Reading a minibinder's interface with a Moraxella racemase family protein

The starting design is a 64-residue minibinder that lays β-strands and a helix against an aspartate/glutamate racemase family protein from Moraxella. All structures and binding outcomes here are computed predictions, not experimental measurements.

Target sequence: MVGCLRILLATNTMHKVAEFITDAIDVPFLHLIDITAQAIAIQGLDKVGLLGTSFSMTDGFYQTTLAKYGIQTIIPNESDQQIVHRIIYDELCLNEIKPSAAEQYIQIIKTLKAQGAQAVILGCTEIGLLINEENSPLPVFDTTLLHIDAAVAWMLAQ

Starting binder: RRRTVVMILPDYKRIIFILDDDGTLTVIFIRKDGRVKVYEFSVKDGGKTLSEKIRKLIYIFTFQ

Backbone model:
């Protein structure tokens, strides 16, 4: 059973995902950024830093969504954005976890803190390999982990 | 009866949660490149335990 399902999903992933979405039309879609914004707002914070891919930091979807909750989003300067992006693609995606990369991310978070950020959003799954509550200069909101928690809670409600 | 949730992650990975009436929670991890992993859980463990288990799997999936 599981082996056959795995083969089907690997071969027909796009079609199966589309069918699940269509069959779940009446099921609320969980929105990653809204879930993160709600968690930040519950703690009474209104200015946060964002780390992610260059697209995630600059696209504007985080900024726009968080603004609906009264939360200002700031991103690193252009040179620091390049450091964040390069480490994701050149190291973390290749399973290379270096102490020097963690130190660079910590310094970037310190710079965001100096600019008034009260917390930092981890907008890419791989960043959680380097940064957590134990080593971060700011409170951490990991979007992937928050979304998993919300999905489980929603699935089990009732 | 069957509940389904689709998560779309910022790096275009997808996670599908399927809860069947018998209390089986199926979690399907899908990468943009088509790689798929399927896991089954019992909801008897409770939501906190399930979240912890699924959180750990995301790191395993990332490493591969």
């Amino acid at each position: 059973m599981v082996g056959c399902l795995r083969i089907l999903l690997a071969t027909n992933t796009m079609h199966k995902v589309a069918e699940f979405i269509t069959d779940a039309i009446d099921v609320p879609f969980l929105h990653l950024i809204d879930i993160t914004a709600q968690a930040i707002a519950i703690q009474g914070l209104d200015k946060v830093g964002l780390l992610g891919t260059s697209f995630s930091m600059t696209d504007g979807f985080y900024q726009t969504t968080l603004a609906k909750y009264g939360i200002q989003t700031i991103i690193p300067n252009e040179s620091d954005q390049q450091i964040v992006h390069r480490i994701i693609y050149d190291e973390l995606c290749l399973n290379e976890i270096k102490p020097s990369a963690a130190e660079q991310y910590i310094q970037i978070i310190k710079t965001l803190k100096a600019q008034g950020a009260q917390a930092v959003i981890l907008g890419c799954t791989e960043i959680g390999l380097l940064i957590n509550e134990e080593n971060s200069p700011l409170p951490v909101f990991d979007t992937t982990l928050l979304h998993i928690d919300a999905a489980v809670a929603w699935m089990l409600a009732q | 009866r069957r509940r389904t949730v689709v998560m779309i992650l910022p790096d275009y990975k997808r996670i599908i949660f399927i809860l069947d009436d018998d209390g089986t929670l199926t979690v399907i991890f899908i990468r943009k490149d088509g790689r798929v992993k399927v896991y089954e859980f019992s909801v008897k463990d409770g939501g906190k335990t399930l979240s912890e288990k699924i959180r750990k799997l995301i790191y395993i999936f990332t490493f591969q």

The binder sits mainly on the target helix running from T144 to L156. Its strands bring V5, M7, F17 and L19 to that helix, while R3 hydrogen-bonds to the backbone at its end. From the binder's own helix, L50, I54 and I58 add hydrophobic packing, R55 pairs with target D149, and Y59, T62 and F63 reach a patch around target E126 and L129. Each step mutates the reference, the best design so far, and is compared with it.

Q: Does the G47E/F63R variant lose affinity for the target?

A: No, it is predicted to gain affinity, and it becomes the reference. In the binder's helix, G47 only grazes target V152 and L156, whereas E47 rests on A153 as the pose shifts. R63 keeps the phenylalanine's contacts with target N95 and L129. Glutamate suits a helix better than glycine, and arginine can pack while offering a polar tip, but either mutation could account for the gain.

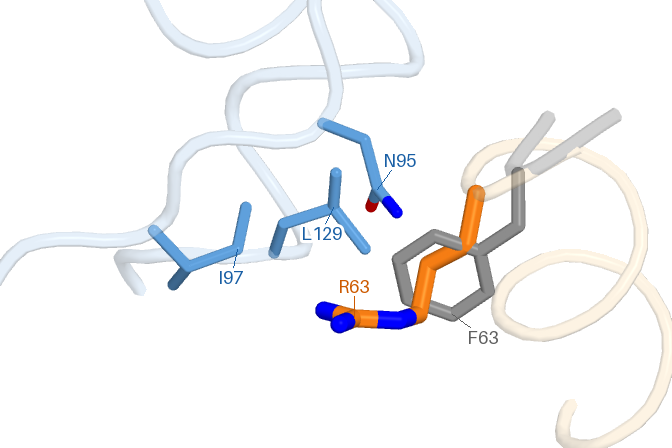
F63R near target N95, I97 and L129, with the old side chain gray, the new one orange and target residues blue. Throughout, dashed lines are the polar contacts of just the one model drawn; only those that persist from model to model count as bonds in the text.

Q: Could K13E/R63L boost binding?

A: No, it is predicted to reduce binding. K13, on the second strand, has a salt bridge to target E126, which a like-charged glutamate cannot make. L63 still touches target L129 but leaves N95, and the binder shifts. Both losses plausibly matter, and we keep the reference.

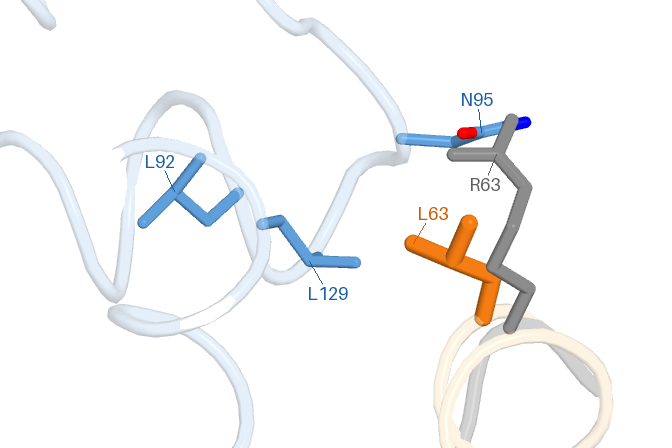
R63L near target L92, N95 and L129, with the old binder overlaid on the new pose.

Q: Does V6I/E47R/I54M weaken or strengthen the grip?

A: It greatly weakens the predicted grip. In the reference, V6 on the first strand has no stable contact, E47 lies on target A153 and I54 on target I148. The variant cannot be placed reliably, so we have no new contacts to tell us whether the charge reversal or either hydrophobic swap is responsible.

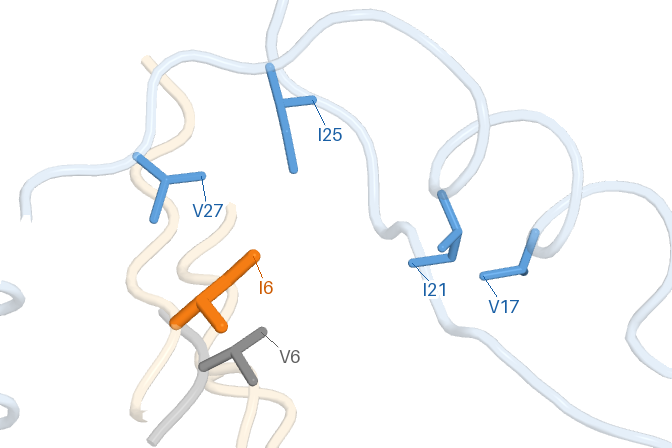
V6I with target V17, I21, I25 and V27.

Q: Does R2K/S51R cost affinity?

A: Yes, a great deal of predicted affinity is lost. R2, near the binder's N-terminus, holds nothing steadily, while S51 in the helix just brushes target I148, D149 and V152. Arginine may be too bulky for that spot, but with no dependable pose for the variant this remains a guess.

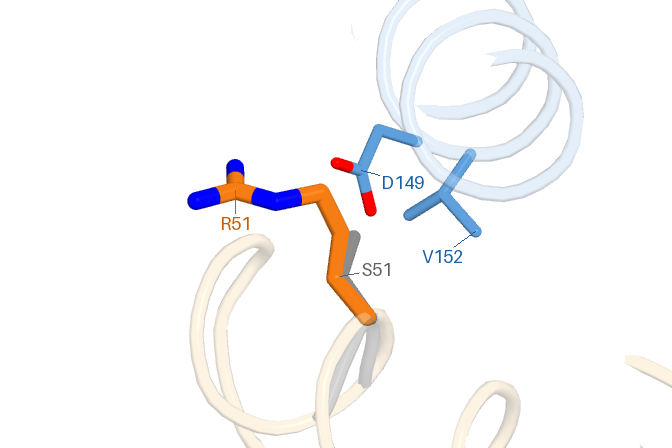
S51R beside target D149 and V152, overlaid on the earlier pose.

Q: Might T4I/Y59L improve binding?

A: No, binding is expected to stay level, and the reference stands. Threonine and isoleucine at position 4 of the first strand both merely skim the target around L5 and M155. Y59 packs against target G128 and L129, which the shorter leucine hardly reaches. In this pose, the tyrosine's packing seems to contribute little.

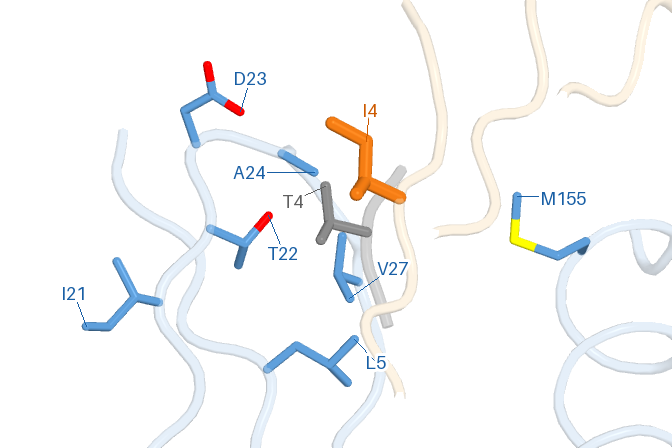
T4I among target residues including L5, A24, V27 and M155.

Q: What does R3K/I15L/E47L do to the grip?

A: It is predicted to weaken it sharply. R3 lies against target W154 and M155 and hydrogen-bonds to the backbone of M155 and Q158. E47 touches target A153, and I15 on the second strand makes no lasting contact. Lysine has fewer hydrogen-bond donors than arginine, but no trustworthy pose emerges to show whether that matters.

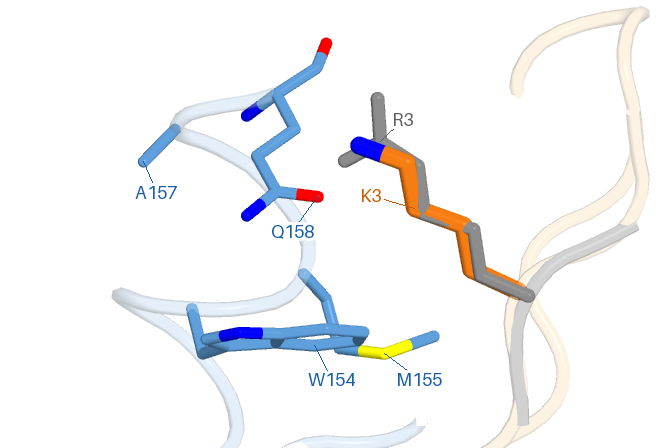
R3K near target W154, M155, A157 and Q158, overlaid on the earlier pose.

Q: Is affinity lost with R3A/L19E/I54M?

A: Yes, predicted affinity falls steeply, and the variant's placement is uncertain. Alanine cannot make R3's side-chain hydrogen bonds, glutamate puts a charge where L19 meets target M155, and methionine replaces the branched I54 on target I148. Any of these could hurt. I54M has now appeared in two large losses, though never alone.

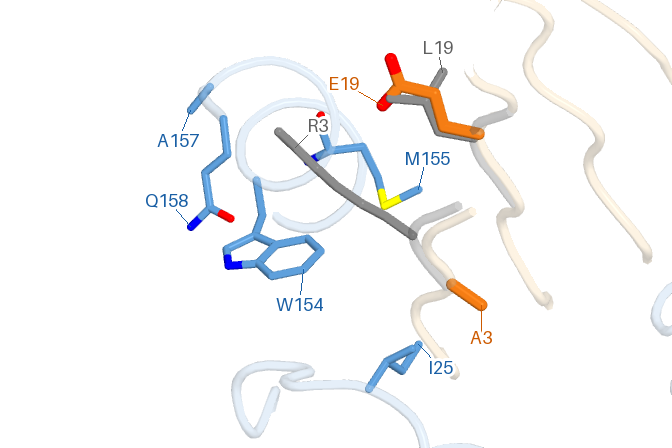
R3A and L19E near target I25, W154 and M155, overlaid on the earlier pose.

Q: Could R55V/I58S enhance binding?

A: No, it is predicted to reduce binding severely. R55 packs against target L145 and forms a salt bridge with D149, while I58 covers target T125, T144 and I148. Valine has no charge and serine little hydrophobic surface, so the binder's helix probably loses both kinds of hold. The variant has no convincing pose to confirm this.

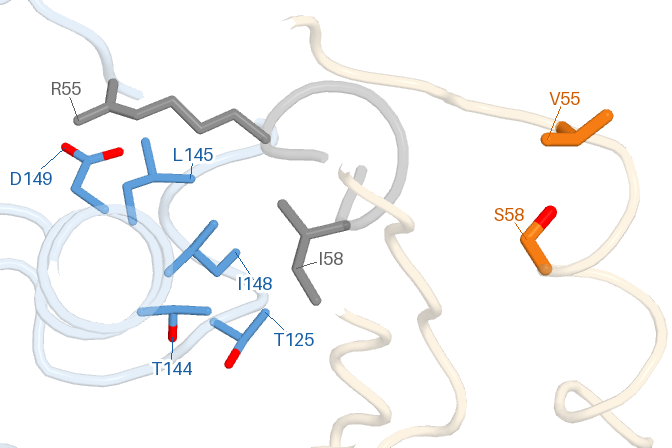
R55V and I58S near target T125, T144, L145, I148 and D149, overlaid on the earlier pose.

Q: Does I8F/D11N/T62M loosen or tighten the grip?

A: It tightens the predicted grip considerably, and this variant becomes the reference. On the first strand, I8 has no steady partner, but F8 reaches target L5. In the following loop, D11 sits near the like-charged target E126, whereas neutral N11 only brushes C93. M62 keeps target T125 while giving up the threonine's contacts with E126 and L129.

The binder resettles, with P10 on target T125 and E126 and its L25 on target M155, although K13 loses its salt bridge. Added packing and relief of charge repulsion are both plausible causes, and we cannot divide the credit.

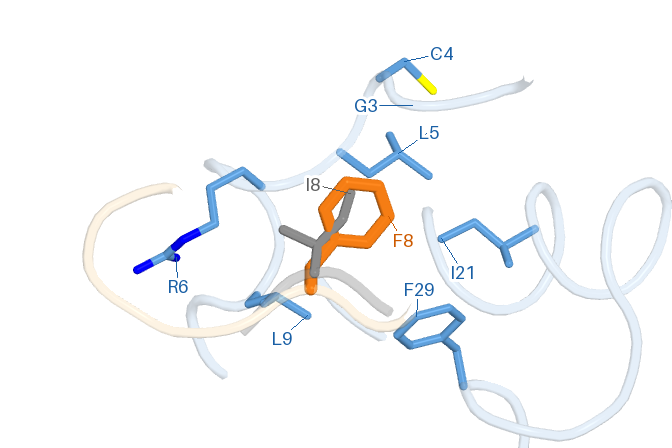
I8F among target residues including L5, R6 and I21, with the old binder overlaid on the new pose.

Q: Does the T4I/L50Y/I58F variant give up affinity?

A: Yes, a large loss is predicted. I4 has no stable contact, Y50 meets target V152 where leucine met L156, and F58 spreads from target I148 onto T144 and L145. The pose moves, taking F17 off target A151 and binder L25 off M155. T4I was part of a neutral step earlier, so suspicion falls on the rings, which may wedge the helices apart.

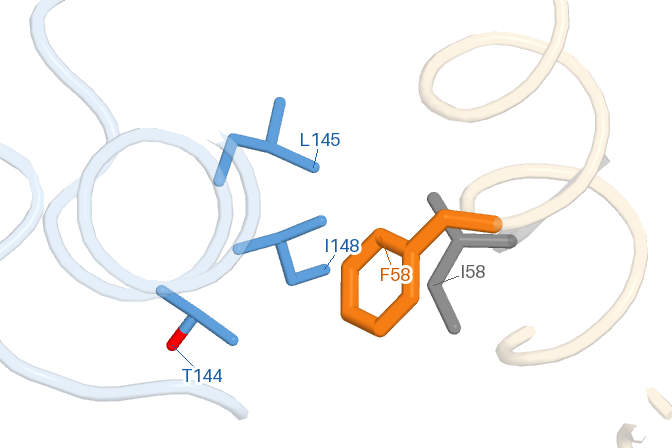
I58F against target T144, L145 and I148.

Q: Could V5L/S51Q/Y59L raise affinity?

A: No, it is expected to lower it. At binder position 5, leucine trades target I25 and M155 for D26, V27, A151 and W154. Q51 packs against target D149 and V152 and hydrogen-bonds to the D149 backbone. In this reference Y59 spans target T125, G128, L129 and L145 and hydrogen-bonds to D142, and leucine keeps none of that. The tyrosine may matter more in this pose, though V5L could also be the cause.

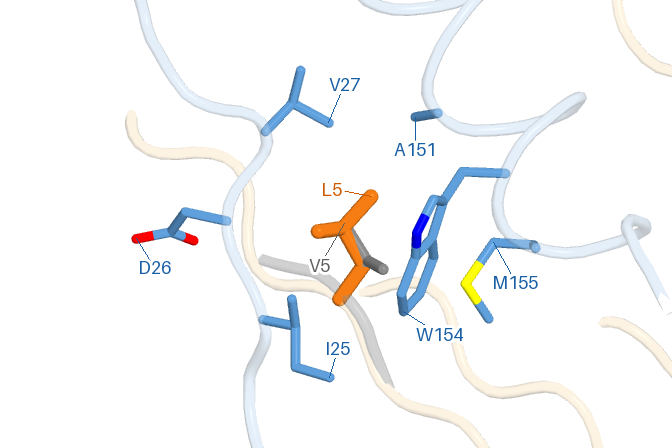
V5L near target I25, V27, A151, W154 and M155, with the old binder overlaid on the new pose.

Q: Does D33S/S51Q weaken or strengthen the hold?

A: Neither, the predicted hold is essentially unchanged, so we keep the reference. Loop position 33 stays free of steady contact. Q51 again packs on target D149 and V152 and bonds to the backbone, where serine only grazes them. Extra contacts need not bring a gain, and S51Q now looks an unlikely cause of the previous loss.

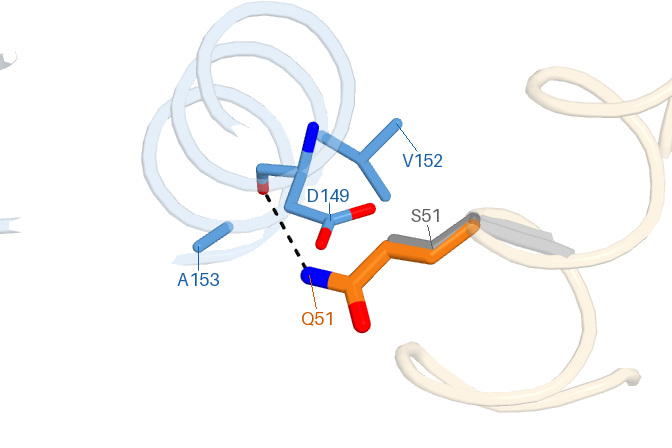
S51Q beside target D149, V152 and A153, with the old binder overlaid on the new pose.

Q: Does L9I/P10S/N11R lose affinity?

A: Yes, predicted affinity drops. At the end of the first strand, I9 gains packing and a backbone hydrogen bond with target T125, which L9 scarcely reaches. But S10 gives up the proline's packing on target T125 and E126, and R11 loses the asparagine's light touch on C93. Proline's rigid ring may be worth more here than the new bond.

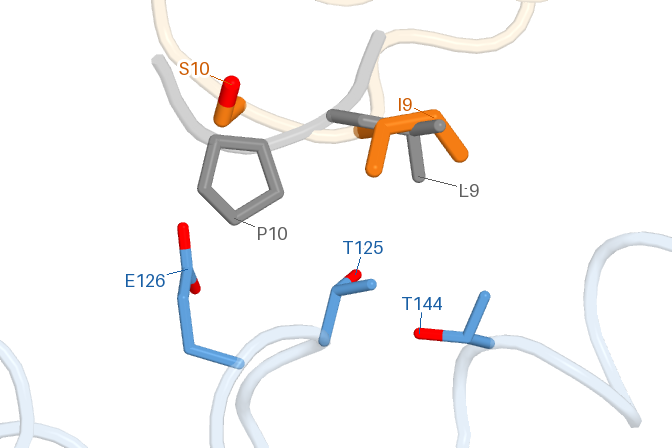
L9I and P10S near target T125, E126 and T144, with the old binder overlaid on the new pose.

Q: Could I16F/S51T/R55F boost binding?

A: No, it is predicted to reduce binding greatly. F16 on the second strand finds target I21 and A24, where isoleucine had no steady partner, and T51 hydrogen-bonds to target D149. F55 covers target D142, T144, L145 and I148 but cannot keep arginine's salt bridge to D149. The binder shifts, and L50 leaves target L156. The added packing apparently fails to repay those losses.

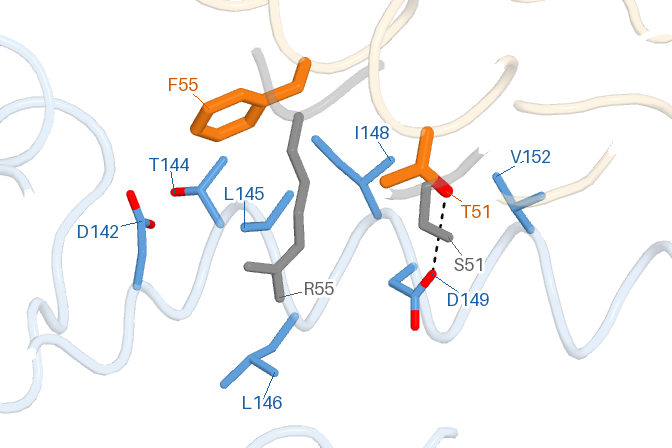
R55F and S51T near target D142, L145, I148 and D149.

Q: Which way does I18M/L50F/Q64Y move the grip?

A: Toward a much weaker predicted grip. M18 on the second strand loses a faint touch on target M155, and the terminal Y64 gains one on target N95. F50 swaps target L156 for V152, just as tyrosine did, and again F17 leaves target A151 and binder L25 leaves M155. The repetition suggests that a ring at position 50 displaces the binder.

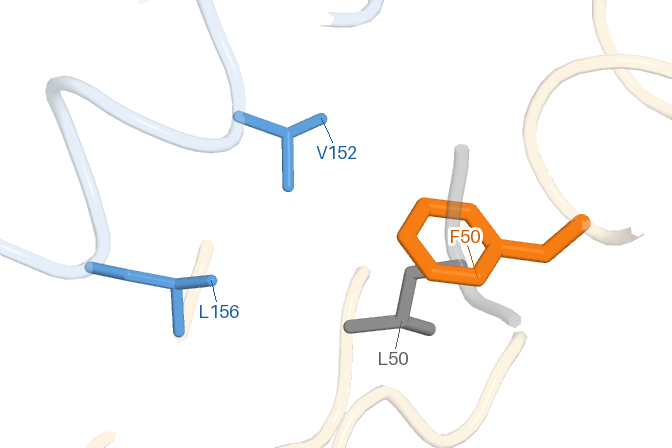
L50F with target V152 and L156.

Q: Does F8L/L9F/L50E sacrifice affinity?

A: Yes, heavily, in the prediction. Leucine at binder position 8 lets go of target L5, F9 turns from the vicinity of target T125 to A10, and E50 no longer holds target L156. In the shifted pose, P10 comes off target T125 and E126. A charge is probably a poor partner for L156, but the strand mutations could be equally costly.

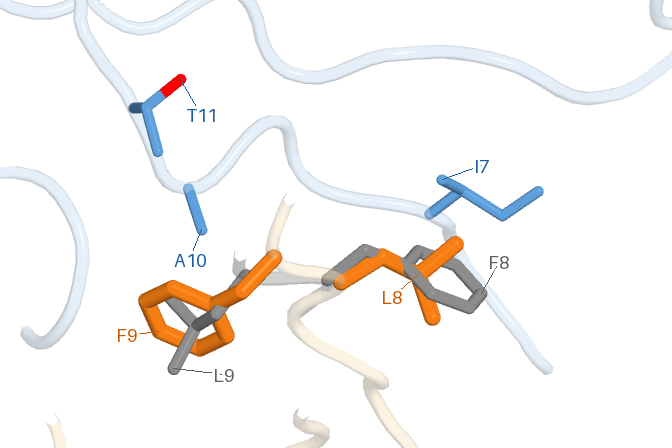
F8L and L9F near target I7, A10 and T11, with the old binder overlaid on the new pose.

Q: Might R3K/I58F improve binding?

A: No, it is expected to reduce binding. K3 preserves arginine's hydrogen bonds to the target backbone at W154, M155 and A157, so lysine seems able to do that job. F58 again extends from target I148 to T144 and L145, but the pose shifts, M7 loses target T144 and R63 loses its backbone bond to target N95. Crowding by the ring is the likelier explanation.

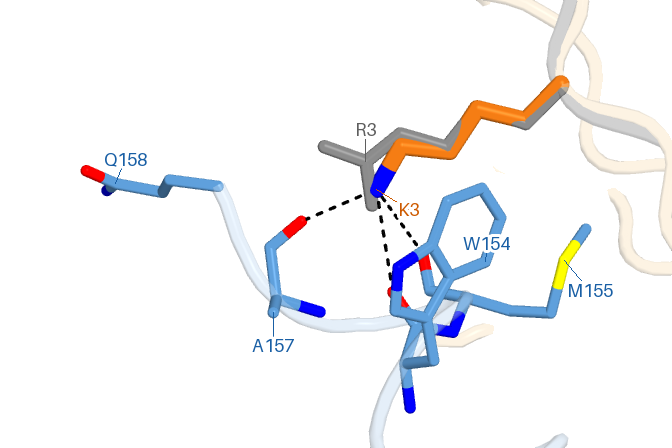
R3K near target W154, M155, A157 and Q158, with the old binder overlaid on the new pose.

Q: Does F8S/E47L weaken or strengthen the grip?

A: It is predicted to weaken it greatly. S8 loses the ring's packing on target L5 and only brushes D26. L47 retains the glutamate's contacts with target A153 and L156 and adds V152. Losing F8 is the more visible cost, although E47L also appeared in an earlier large loss and cannot be cleared.

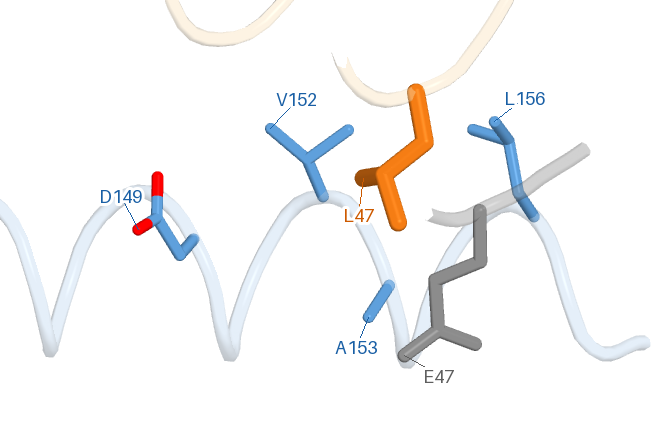
E47L beside target D149, V152, A153 and L156.

Q: Does the I58S/Q64N variant lose affinity?

A: Yes, the predicted loss is large. Neither residue at position 64 holds the target steadily, which points to I58S. Serine barely reaches target I148, where isoleucine packs. The binder moves, M7 leaves target T144, and P10 leaves T125 and E126. K13 regains its salt bridge to target E126, apparently without making up the difference.

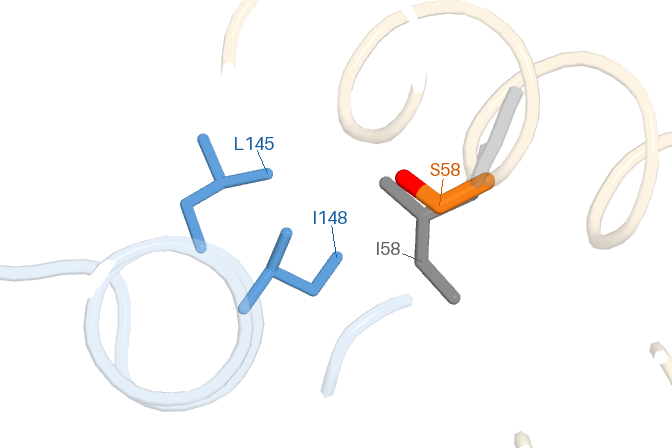
I58S near target L145 and I148, with the old binder overlaid on the new pose.

The best design overall carries G47E/F63R and I8F/D11N/T62M. It is predicted to bind far better than the start, with a confidently modelled interface.

Final binder: RRRTVVMFLPNYKRIIFILDDDGTLTVIFIRKDGRVKVYEFSVKDGEKTLSEKIRKLIYIFMRQ

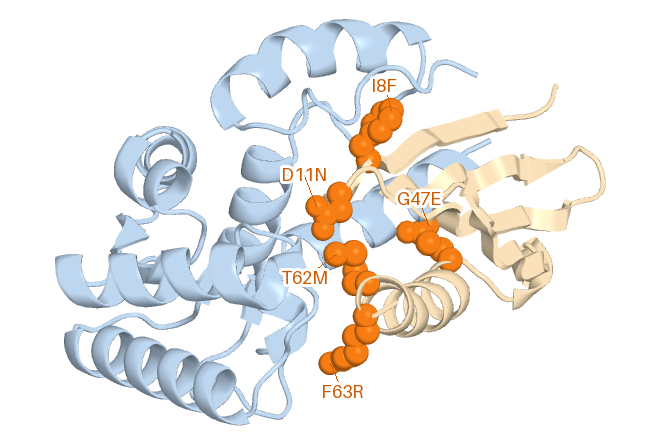
The final complex, with the target pale blue, the binder pale orange and side chains that differ from the start as orange spheres.

So what does this target want? The predictions favor hydrophobic side chains of the right size along its T144 to L156 helix: binder M7, I54 and I58 on I148, V5, F17, L19 and L25 on M155, and L50 on L156. On the first strand they favor an aromatic F8 against target L5, and P10 against target T125 and E126, followed by a neutral N11. Binder E47 on target A153 and L156, and M62 on T125, complete the packing.

Around this core, the predictions favor a basic residue at position 3 for the backbone at the end of the target helix, R55 for target D149, Y59 for D142, and R63 for the N95, I97 and L129 patch.

They argue against rings at positions 50 and 58, a charge at 50, serine at 58, smaller residues at 8, loss of the charge at 55, and acidic residues near target E126. Because the mutations come in groups, each preference is an inference. Taken together, they favor a fit that keeps the binder seated over extra contacts that displace it.